Side-chain changes in a nanobody against YfcL

The target was the YfcL protein: MTFSTVLNKFASSLPGTDTYVKLRQSMQTLIQEDPNNASVYFLVFGFARTYVMLYEDQEVSPQFAEDNQKLMLSYLHILDEALQKGDAASLYHALNRVVNEYENSKKVF

The starting binder was this nanobody, numbered sequentially rather than by an antibody scheme: QLQLVESGGGLVQAGGSMRLSCAASRNIIDYAIGWHRQAPGKQRELVAKIFETLTLYADSVKGRFTISRDNTKNTVYLQMNSLKVEDTAVYYCAAFDVEEGRRYWGQGTQVTVSS

A model of the two together, with the target as the first chain:
């Protein structure tokens, strides 16, 4: 299991809570298997966990679900590019970029 | 299989208080647990939910109801203050397994608020 394979599976999955349940589970596994990159996996784990908590018992519009999947996917791409480069500076900048974009977002998760 | 048992319901006068309990048959640390209610002729609605440090309340109960949990007793509580007649409903405890994506329901407990 790699971050890229989890990203590809998320991108090809239907928008909805089940997809975030699986994303959360995959990040938990990656923390255990690749602890040197745990901060990346934990950031995504936290986003997925919050999405599940907020929406598991609600009907959301298809457009809302699609927009949220696109937003999450944008964060995953930023982090995946940094993991592909593999150096500490790239990971540091990618983590801070995602956190800053999240802080300026509507925080729907 | 997770079992949930609600208790604490009954009759109360408007303006009064009541505390509901939801006892789980096992450790609940990995569950999002909440209360839903269903009034006669209405759809079931979320009242309050707790997962780890996160809580969520329906607007209609915000400031009056408080959800809490005691992981050592595997129990979730709903403290209901300043009760109104429109709070009359069957209250259901629900747990969502965030790991497996499965939801469990209790049997429900009747809360009746008289004026």
């Amino acid at each position: 299991m790699t971050f890229s394979t989890v990203l590809n599976k998320f991108a090809s999955s239907l928008p909805g809570t089940d997809t975030y349940v699986k994303l959360r589970q995959s990040m938990q596994t990656l923390i255990q298997e690749d602890p040197n990159n745990a901060s990346v996996y934990f950031l995504v784990f936290g986003f997925a966990r919050t999405y599940v908590m907020l929406y598991e018992d609600q009907e959301v519009s298809p457009q809302f679900a699609e927009d949220n999947q696109k937003l999450m996917l944008s964060y995953l791409h930023i982090l995946d590019e940094a993991l592909q480069k593999g150096d500490a500076a790239s990971l540091y900048h990618a983590l801070n970029r995602v956190v800053n974009e999240y802080e300026n977002s509507k925080k729907v998760f | 299989q997770l079992q949930l048992v609600e208790s604490g319901g009954g009759l109360v006068q408007a303006g009064g208080s009541m505390r509901l309990s939801c006892a789980a048959s096992r450790n609940i640390i990995d569950y999002a647990i909440g209360w839903h209610r269903q009034a006669p002729g209405k759809q079931r609605e979320l009242v309050a939910k707790i997962f780890e440090t996160l809580t969520l309340y329906a607007d209609s109960v915000k400031g009056r109801f408080t959800i809490s949990r005691d992981n050592t007793k595997n129990t979730v509580y709903l403290q209901m203050n300043s009760l109104k007649v429109e709070d009359t409903a069957v209250y259901y405890c629900a747990a969502f397994d965030v790991e497996e994506g499965r939801r469990y329901w209790g049997q429900g407990t009747q809360v009746t608020v008289s004026s």

All structures and binding effects here are model predictions and may differ from what experiments would show.

1. The first change was K49H, in the binder's CDR2. K49 had formed salt bridges with target E56 and D57, rested against M53 and D57, and hydrogen-bonded to the M53 backbone. With this change, binding was expected to decrease sharply relative to the starting design, which was retained. The variant could not be placed reliably on the target. Histidine is shorter than lysine and mostly uncharged, so it probably could not satisfy the acidic pair.

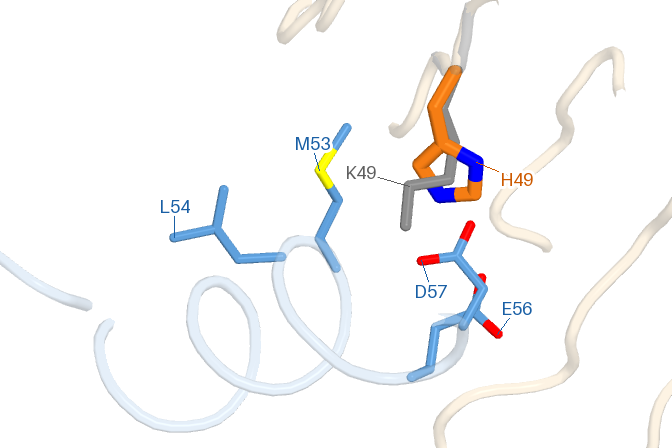
K49H is overlaid near target M53, L54, E56 and D57, with the old side chain in gray, the new one in orange and target residues in blue. Here and below, any dashes link polar atoms that lie close in one sampled model; a bond that most other predictions lack is treated as absent in the text.

2. L56D, also in CDR2, replaced a leucine that only grazed target M53. The binder's predicted hold on the target was far weaker, and the change was dropped. No dependable bound structure emerged. So small a contact hardly explained the loss, although a new negative charge may have been unwelcome near an acidic part of the target.

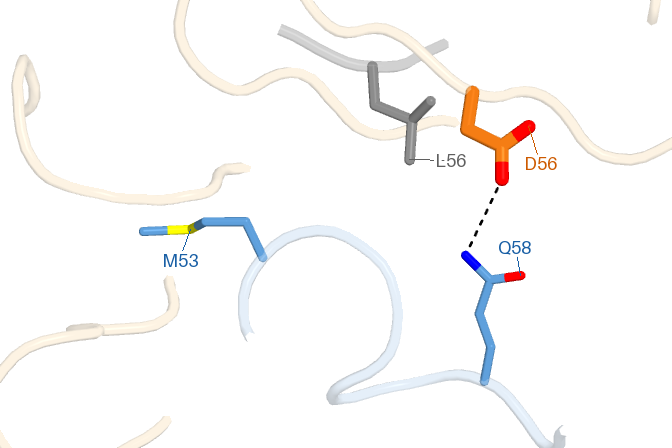
L56D is shown with target M53 and Q58.

3. Y31D changed a CDR1 tyrosine that had no consistent contact with the target. Predicted engagement intensified greatly, and this variant became the best design so far. D31 only brushed target M53, but the binder settled into a different position. Binder A32 now lay against M53, while binder K49 traded its packing on M53 for packing and a backbone hydrogen bond with target L54. Binder E52 and L54 lost their packing against target R49 and M53, respectively. The benefit probably came from this repositioning rather than from any bond made by the aspartate.

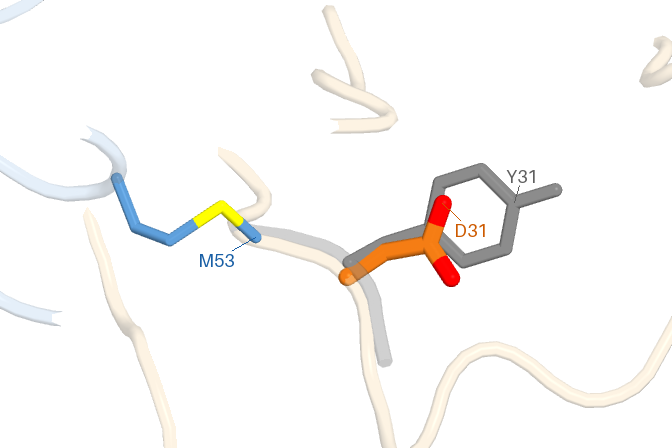
Y31D is overlaid beside target M53.

4. This step combined D30E in CDR1 with K49A. D30 had made a backbone hydrogen bond to target R49. Binder K49 had bonded to the backbone of target M53 and L54, touched L54 and D57, and paired with the charges of E56 and D57. Binding was expected to fall far below that of the best design so far, and neither change was kept. The model found no trustworthy arrangement for the complex. Loss of the lysine was the likelier cause, given step 1, but this step did not separate the two.

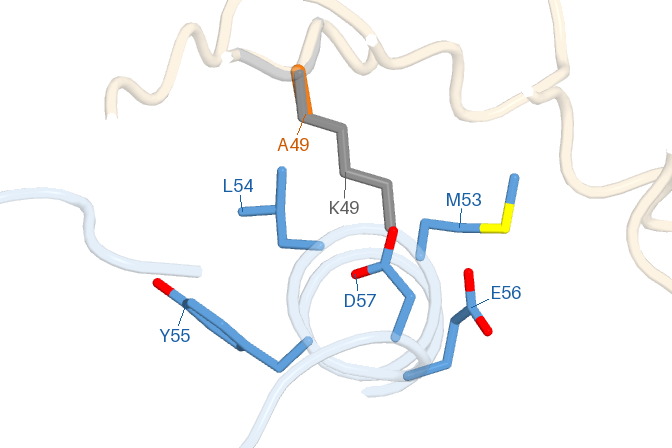
K49A is overlaid near target M53, L54, E56 and D57.

5. L56T replaced a binder leucine that by now rested against target L54 and Y55. The modelled hold was weaker, so leucine stayed. T56 hydrogen-bonded to target Q58, and binder L46, F51 and L54 gained contacts with target Q58, L54 and F109, respectively. However, binder K49 lost its bond to the target L54 backbone. The new contacts apparently did not repay the loss of that bond and of leucine's nonpolar packing.

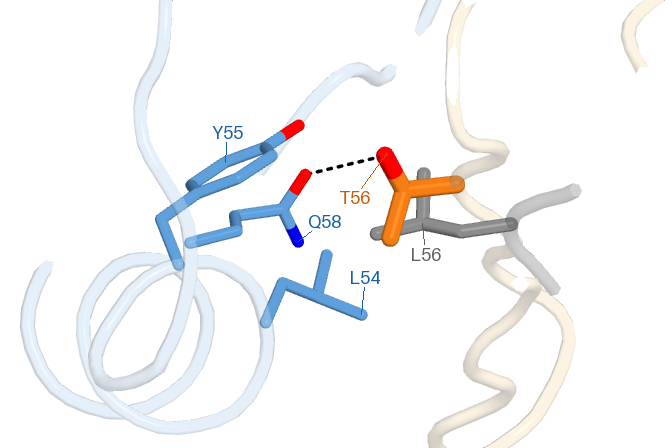
L56T is shown with target L54, Y55 and Q58.

6. L54V shortened the binder's CDR2 leucine that lay against the target's own L54. Computed engagement waned markedly, and the change was discarded. Valine still touched the same residue, so the contacts alone did not explain the result. Its shorter side chain, branched close to the backbone, may have filled the space less well.

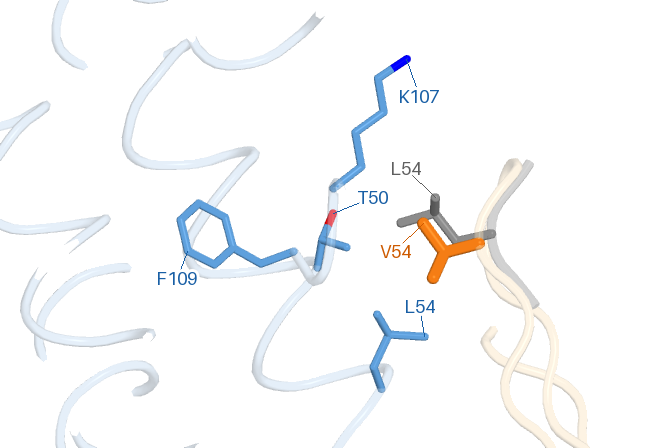
L54V is shown with target T50, L54, K107 and F109.

7. V98I and R103K were made together in CDR3. V98 had touched target R24 and M53, while R103 had formed a salt bridge with target E56 and leaned on D57. Binding was expected to increase, and both changes were carried forward. I98 kept valine's contacts and also reached target R49 and V52, and K103 added a salt bridge with D57. Fuller packing, better charge pairing or both could have accounted for the gain.

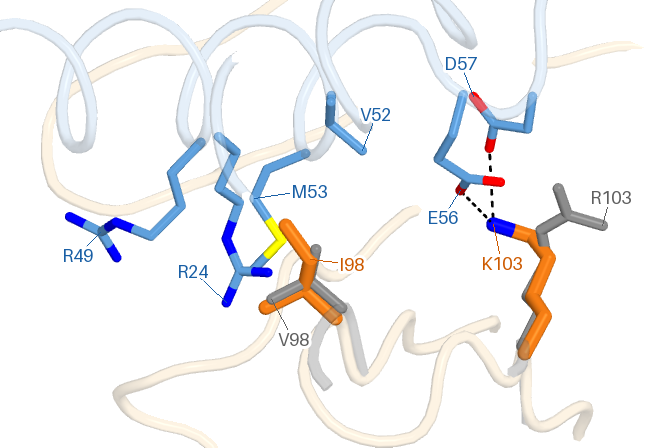
V98I and R103K are shown with target R24, R49, V52, M53, E56 and D57.

8. L54Y was paired with F96D in CDR3. Binder L54 had touched target L54, and F96 had covered target V52, M53 and E56. The predicted hold was much weaker, and the pair was rejected. Y54 lay against target T50, L54, K107 and F109, and hydrogen-bonded to Y102 and the F109 backbone. D96, however, put a negative charge beside target E56 and D57. Binder H36 lost its hydrogen bond to D57, binder K49 its salt bridge with E56, and binder I98 its contact with target R24. Repulsion and lost packing at position 96 probably dominated, leaving the tyrosine's own effect unknown.

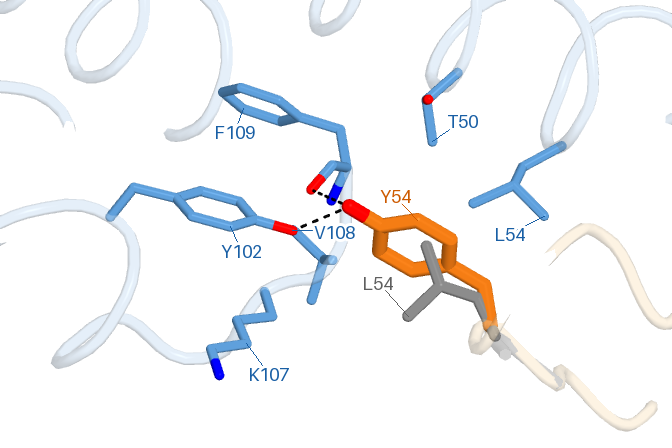
L54Y is shown with target T50, L54, Y102, K107 and F109.

9. D30E was tried alone, at a point when D30 made only glancing contact with target M53. Predicted engagement persisted essentially unchanged, and aspartate was retained. E30 made a backbone hydrogen bond to target R49, a kind of contact that need not depend on side-chain length. This result pointed further to K49A as the cause of the loss in step 4.

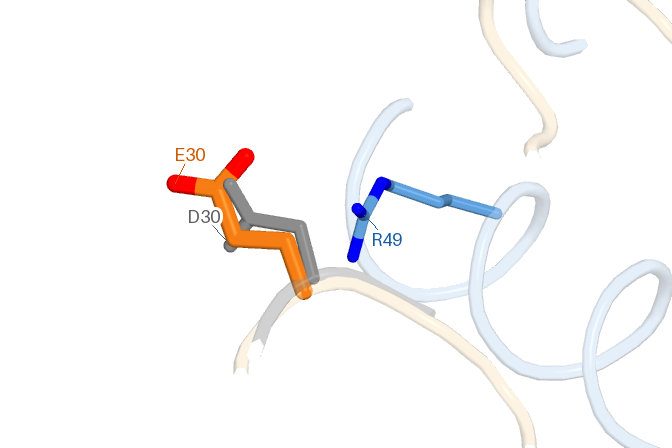
D30E is shown with target R49.

10. F96N removed the binder's aromatic ring from target V52, M53 and E56. Binding was expected to decrease steeply, so phenylalanine remained. N96 hydrogen-bonded to E56, and binder F51 and L54 picked up contacts with target L54 and F109, respectively. Yet binder H36, K49 and I98 lost the same interactions as in step 8. Since asparagine is neutral, losing the ring appeared costly even without charge repulsion.

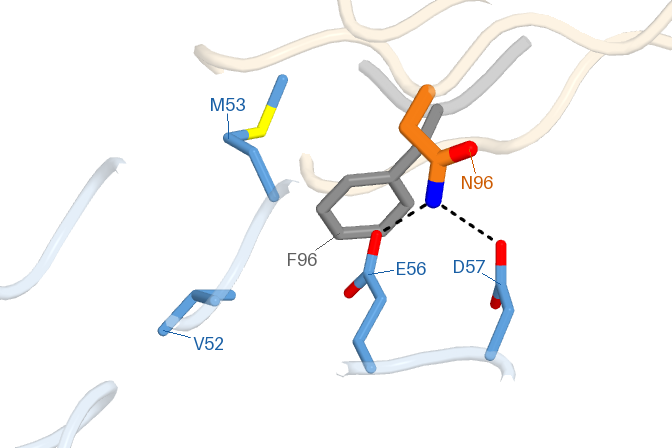
F96N is shown with target V52, M53, E56 and D57.

11. F96T put threonine in place of the same ring over target V52, M53 and E56. The computed hold was weaker, and the change was set aside. T96 touched M53 and hydrogen-bonded to E56, while binder L54 reached target F109. Binder I98 lost contact with target R24 and V52, and binder E99 lost its salt bridge with R24. Threonine's methyl group may have preserved enough packing to make it less damaging than asparagine.

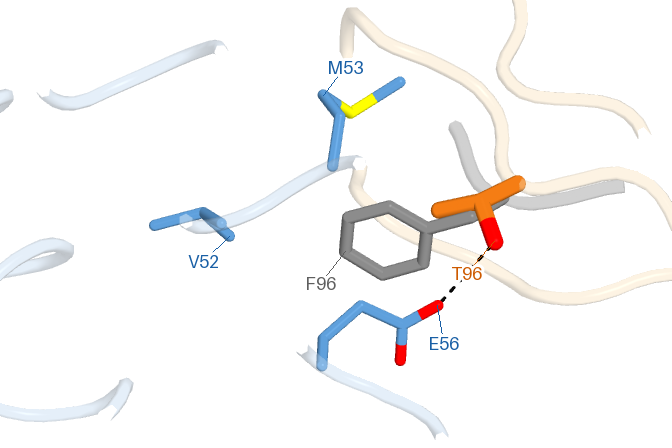
F96T is shown with target V52, M53 and E56.

12. L54F enlarged the binder leucine that touched target L54. Modelled engagement intensified, and the variant became the best design so far. F54 spanned target T50, L54 and F109, and binder D30 regained its backbone hydrogen bond to target R49. The ring probably covered more nonpolar surface between the target's helix and terminal loop, consistent with the poor showing of the smaller valine.

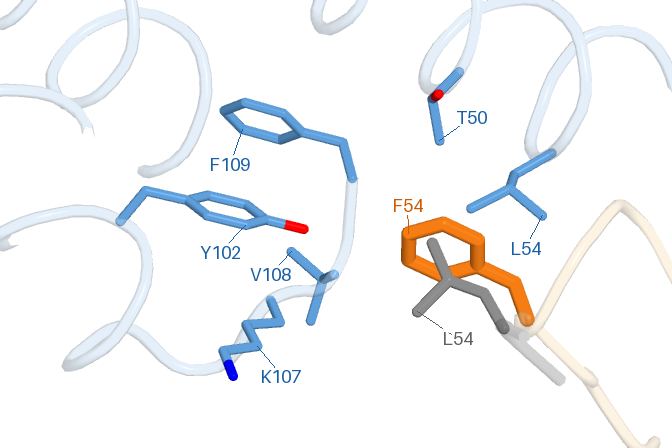
L54F is shown with target T50, L54, Y102 and F109.

13. K49W replaced the binder lysine that paired with target E56 and D57, lay against L54, and bonded to the M53 and L54 backbone. Binding was expected to drop far below that of the best design so far, and lysine was kept. No reliable binding position was found. Tryptophan is bulky and uncharged, and so was probably ill suited to a site made of carboxylates and backbone oxygens.

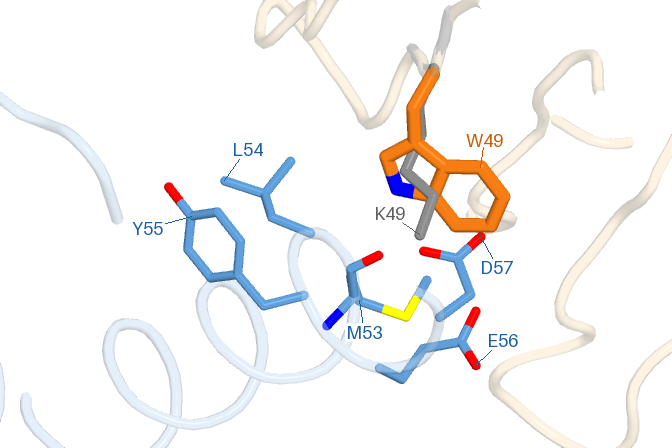
K49W is overlaid near target M53, L54, E56 and D57.

14. D30E was tried again, now with D30 making its backbone hydrogen bond to target R49. The predicted hold was about the same, and D30 stayed. E30 made the same bond, suggesting again that the length of this acidic side chain mattered little.

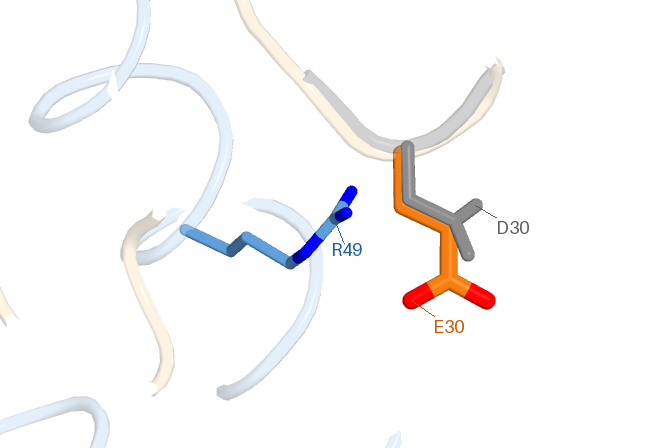
D30E is shown beside target R49.

15. I98L altered the branching of the CDR3 residue that touched target R24, R49, V52 and M53. Computed engagement persisted at about the same level, and isoleucine was retained. L98 reached the same residues, although binder F96 lost contact with V52. This patch seemed to accept either shape of a nonpolar side chain of this size.

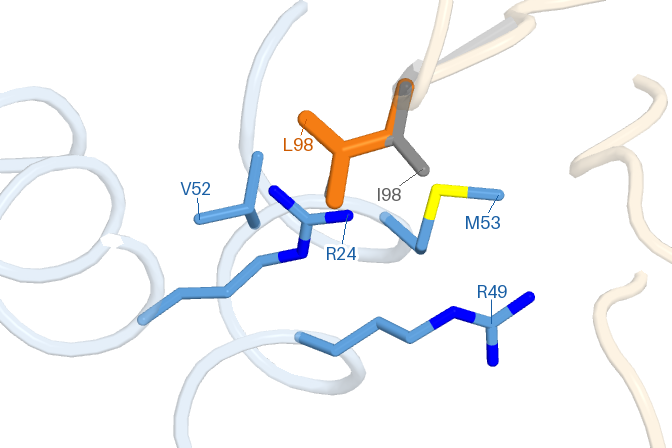
I98L is shown with target R24, R49, V52 and M53.

16. K103R restored the original arginine in place of a binder lysine that paired with target E56 and D57 and rested on D57. Binding was expected to stay roughly level, and lysine remained. R103 lost the D57 salt bridge but kept the other contacts, while binder H36 gained packing against D57. Either positive residue appeared to serve, which suggested that V98I had supplied most of the gain in step 7.

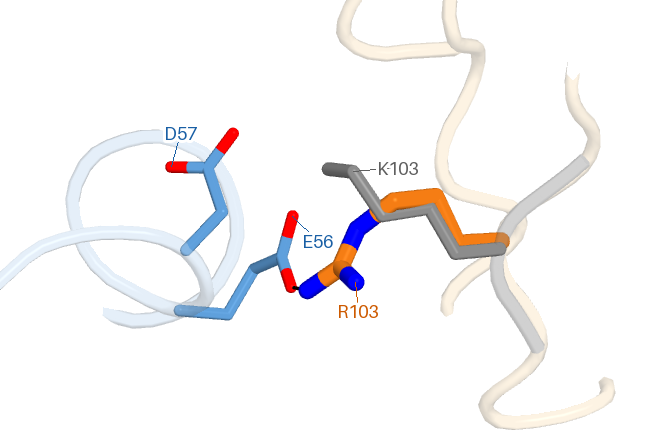
K103R is shown with target E56 and D57.

17. K49L put leucine where the binder's lysine had engaged target E56 and D57 and the backbone of M53 and L54. The modelled hold was far weaker, and the change was dropped. The variant's placement on the target was uncertain. Leucine can mimic lysine's hydrocarbon stem but not its charged tip, so the tip was probably what the site required.

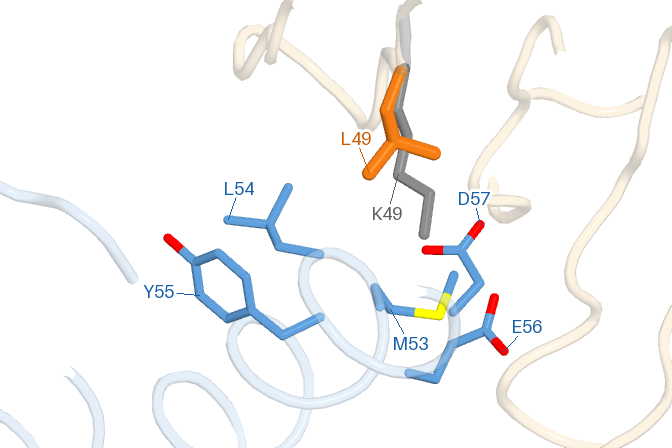
K49L is overlaid near target M53, L54, E56 and D57.

18. F54Q exchanged the binder's ring on target T50, L54 and F109 for a polar amide. Predicted engagement waned, and phenylalanine was kept. Q54 touched only target L54, presumably lacking the broad nonpolar face needed to cover T50 and F109 as well.

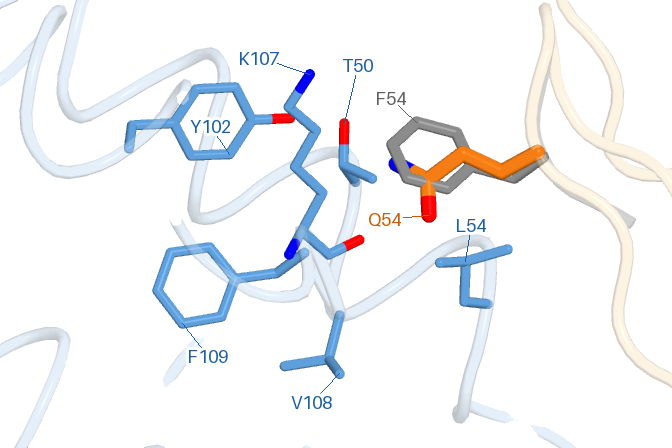
F54Q is shown with target T50, L54, Y102 and F109.

19. A32V in CDR1 was combined with L56V in CDR2. A32 had sat against target M53, and L56 against target L54 and Y55. Binding was expected to decrease greatly, and neither change was adopted. The binder shifted, leaving V32 on M53 but V56 without a lasting contact. Binder D30 lost its bond to target R49, and binder K49 gained packing on target D57 but lost its packing on L54 and its salt bridge with E56. Crowding at position 32, shorter reach at position 56 or both may have been responsible.

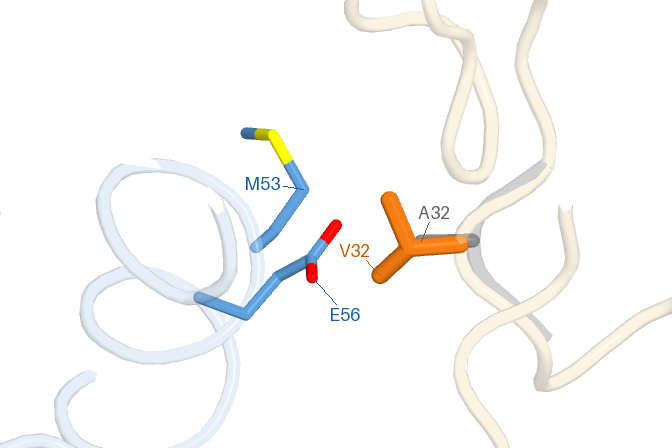
A32V is overlaid near target M53 and E56.

The best design overall came from step 12, carried Y31D, L54F, V98I and R103K, and was predicted to bind far better than the starting nanobody, with a confidently modelled interface: QLQLVESGGGLVQAGGSMRLSCAASRNIIDDAIGWHRQAPGKQRELVAKIFETFTLYADSVKGRFTISRDNTKNTVYLQMNSLKVEDTAVYYCAAFDIEEGRKYWGQGTQVTVSS

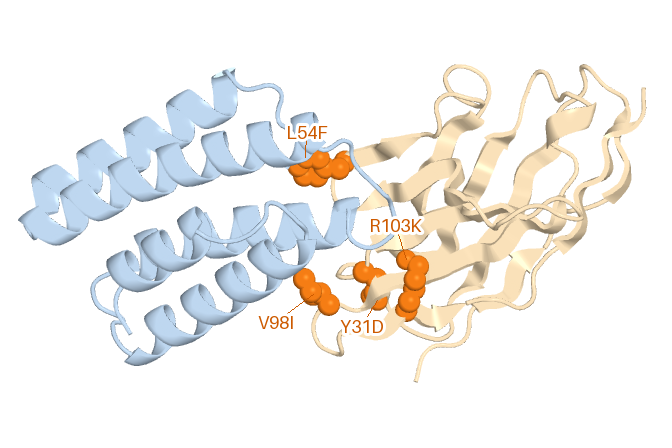
The whole final complex is shown with the target in pale blue, the binder in pale orange and the side chains that differ from the start as orange spheres.

Taken together, the predictions favored a binder that met the target's acidic E56 and D57 with positive charge. Binder position 49 called for lysine, which also bonded to the target backbone, whereas position 103 accepted lysine or arginine. The target's basic R49 and R24 were paired with binder E52 and E99, although neither of these was varied.

The predictions also favored ample nonpolar side chains around target V52, M53, L54 and Y55. In the binder, these were phenylalanine at 54 and 96, leucine at 56, and isoleucine or leucine at 98, supported by A32 and F51. In CDR1, aspartate was strongly preferred to tyrosine at 31, apparently through the way the binder sat, and either acidic residue served at 30. The changes to avoid were replacing K49 and putting smaller or polar aliphatic side chains at binder positions 54, 56 or 96. At 56 and 96, a new hydrogen bond did not make up in predicted binding for the packing it replaced.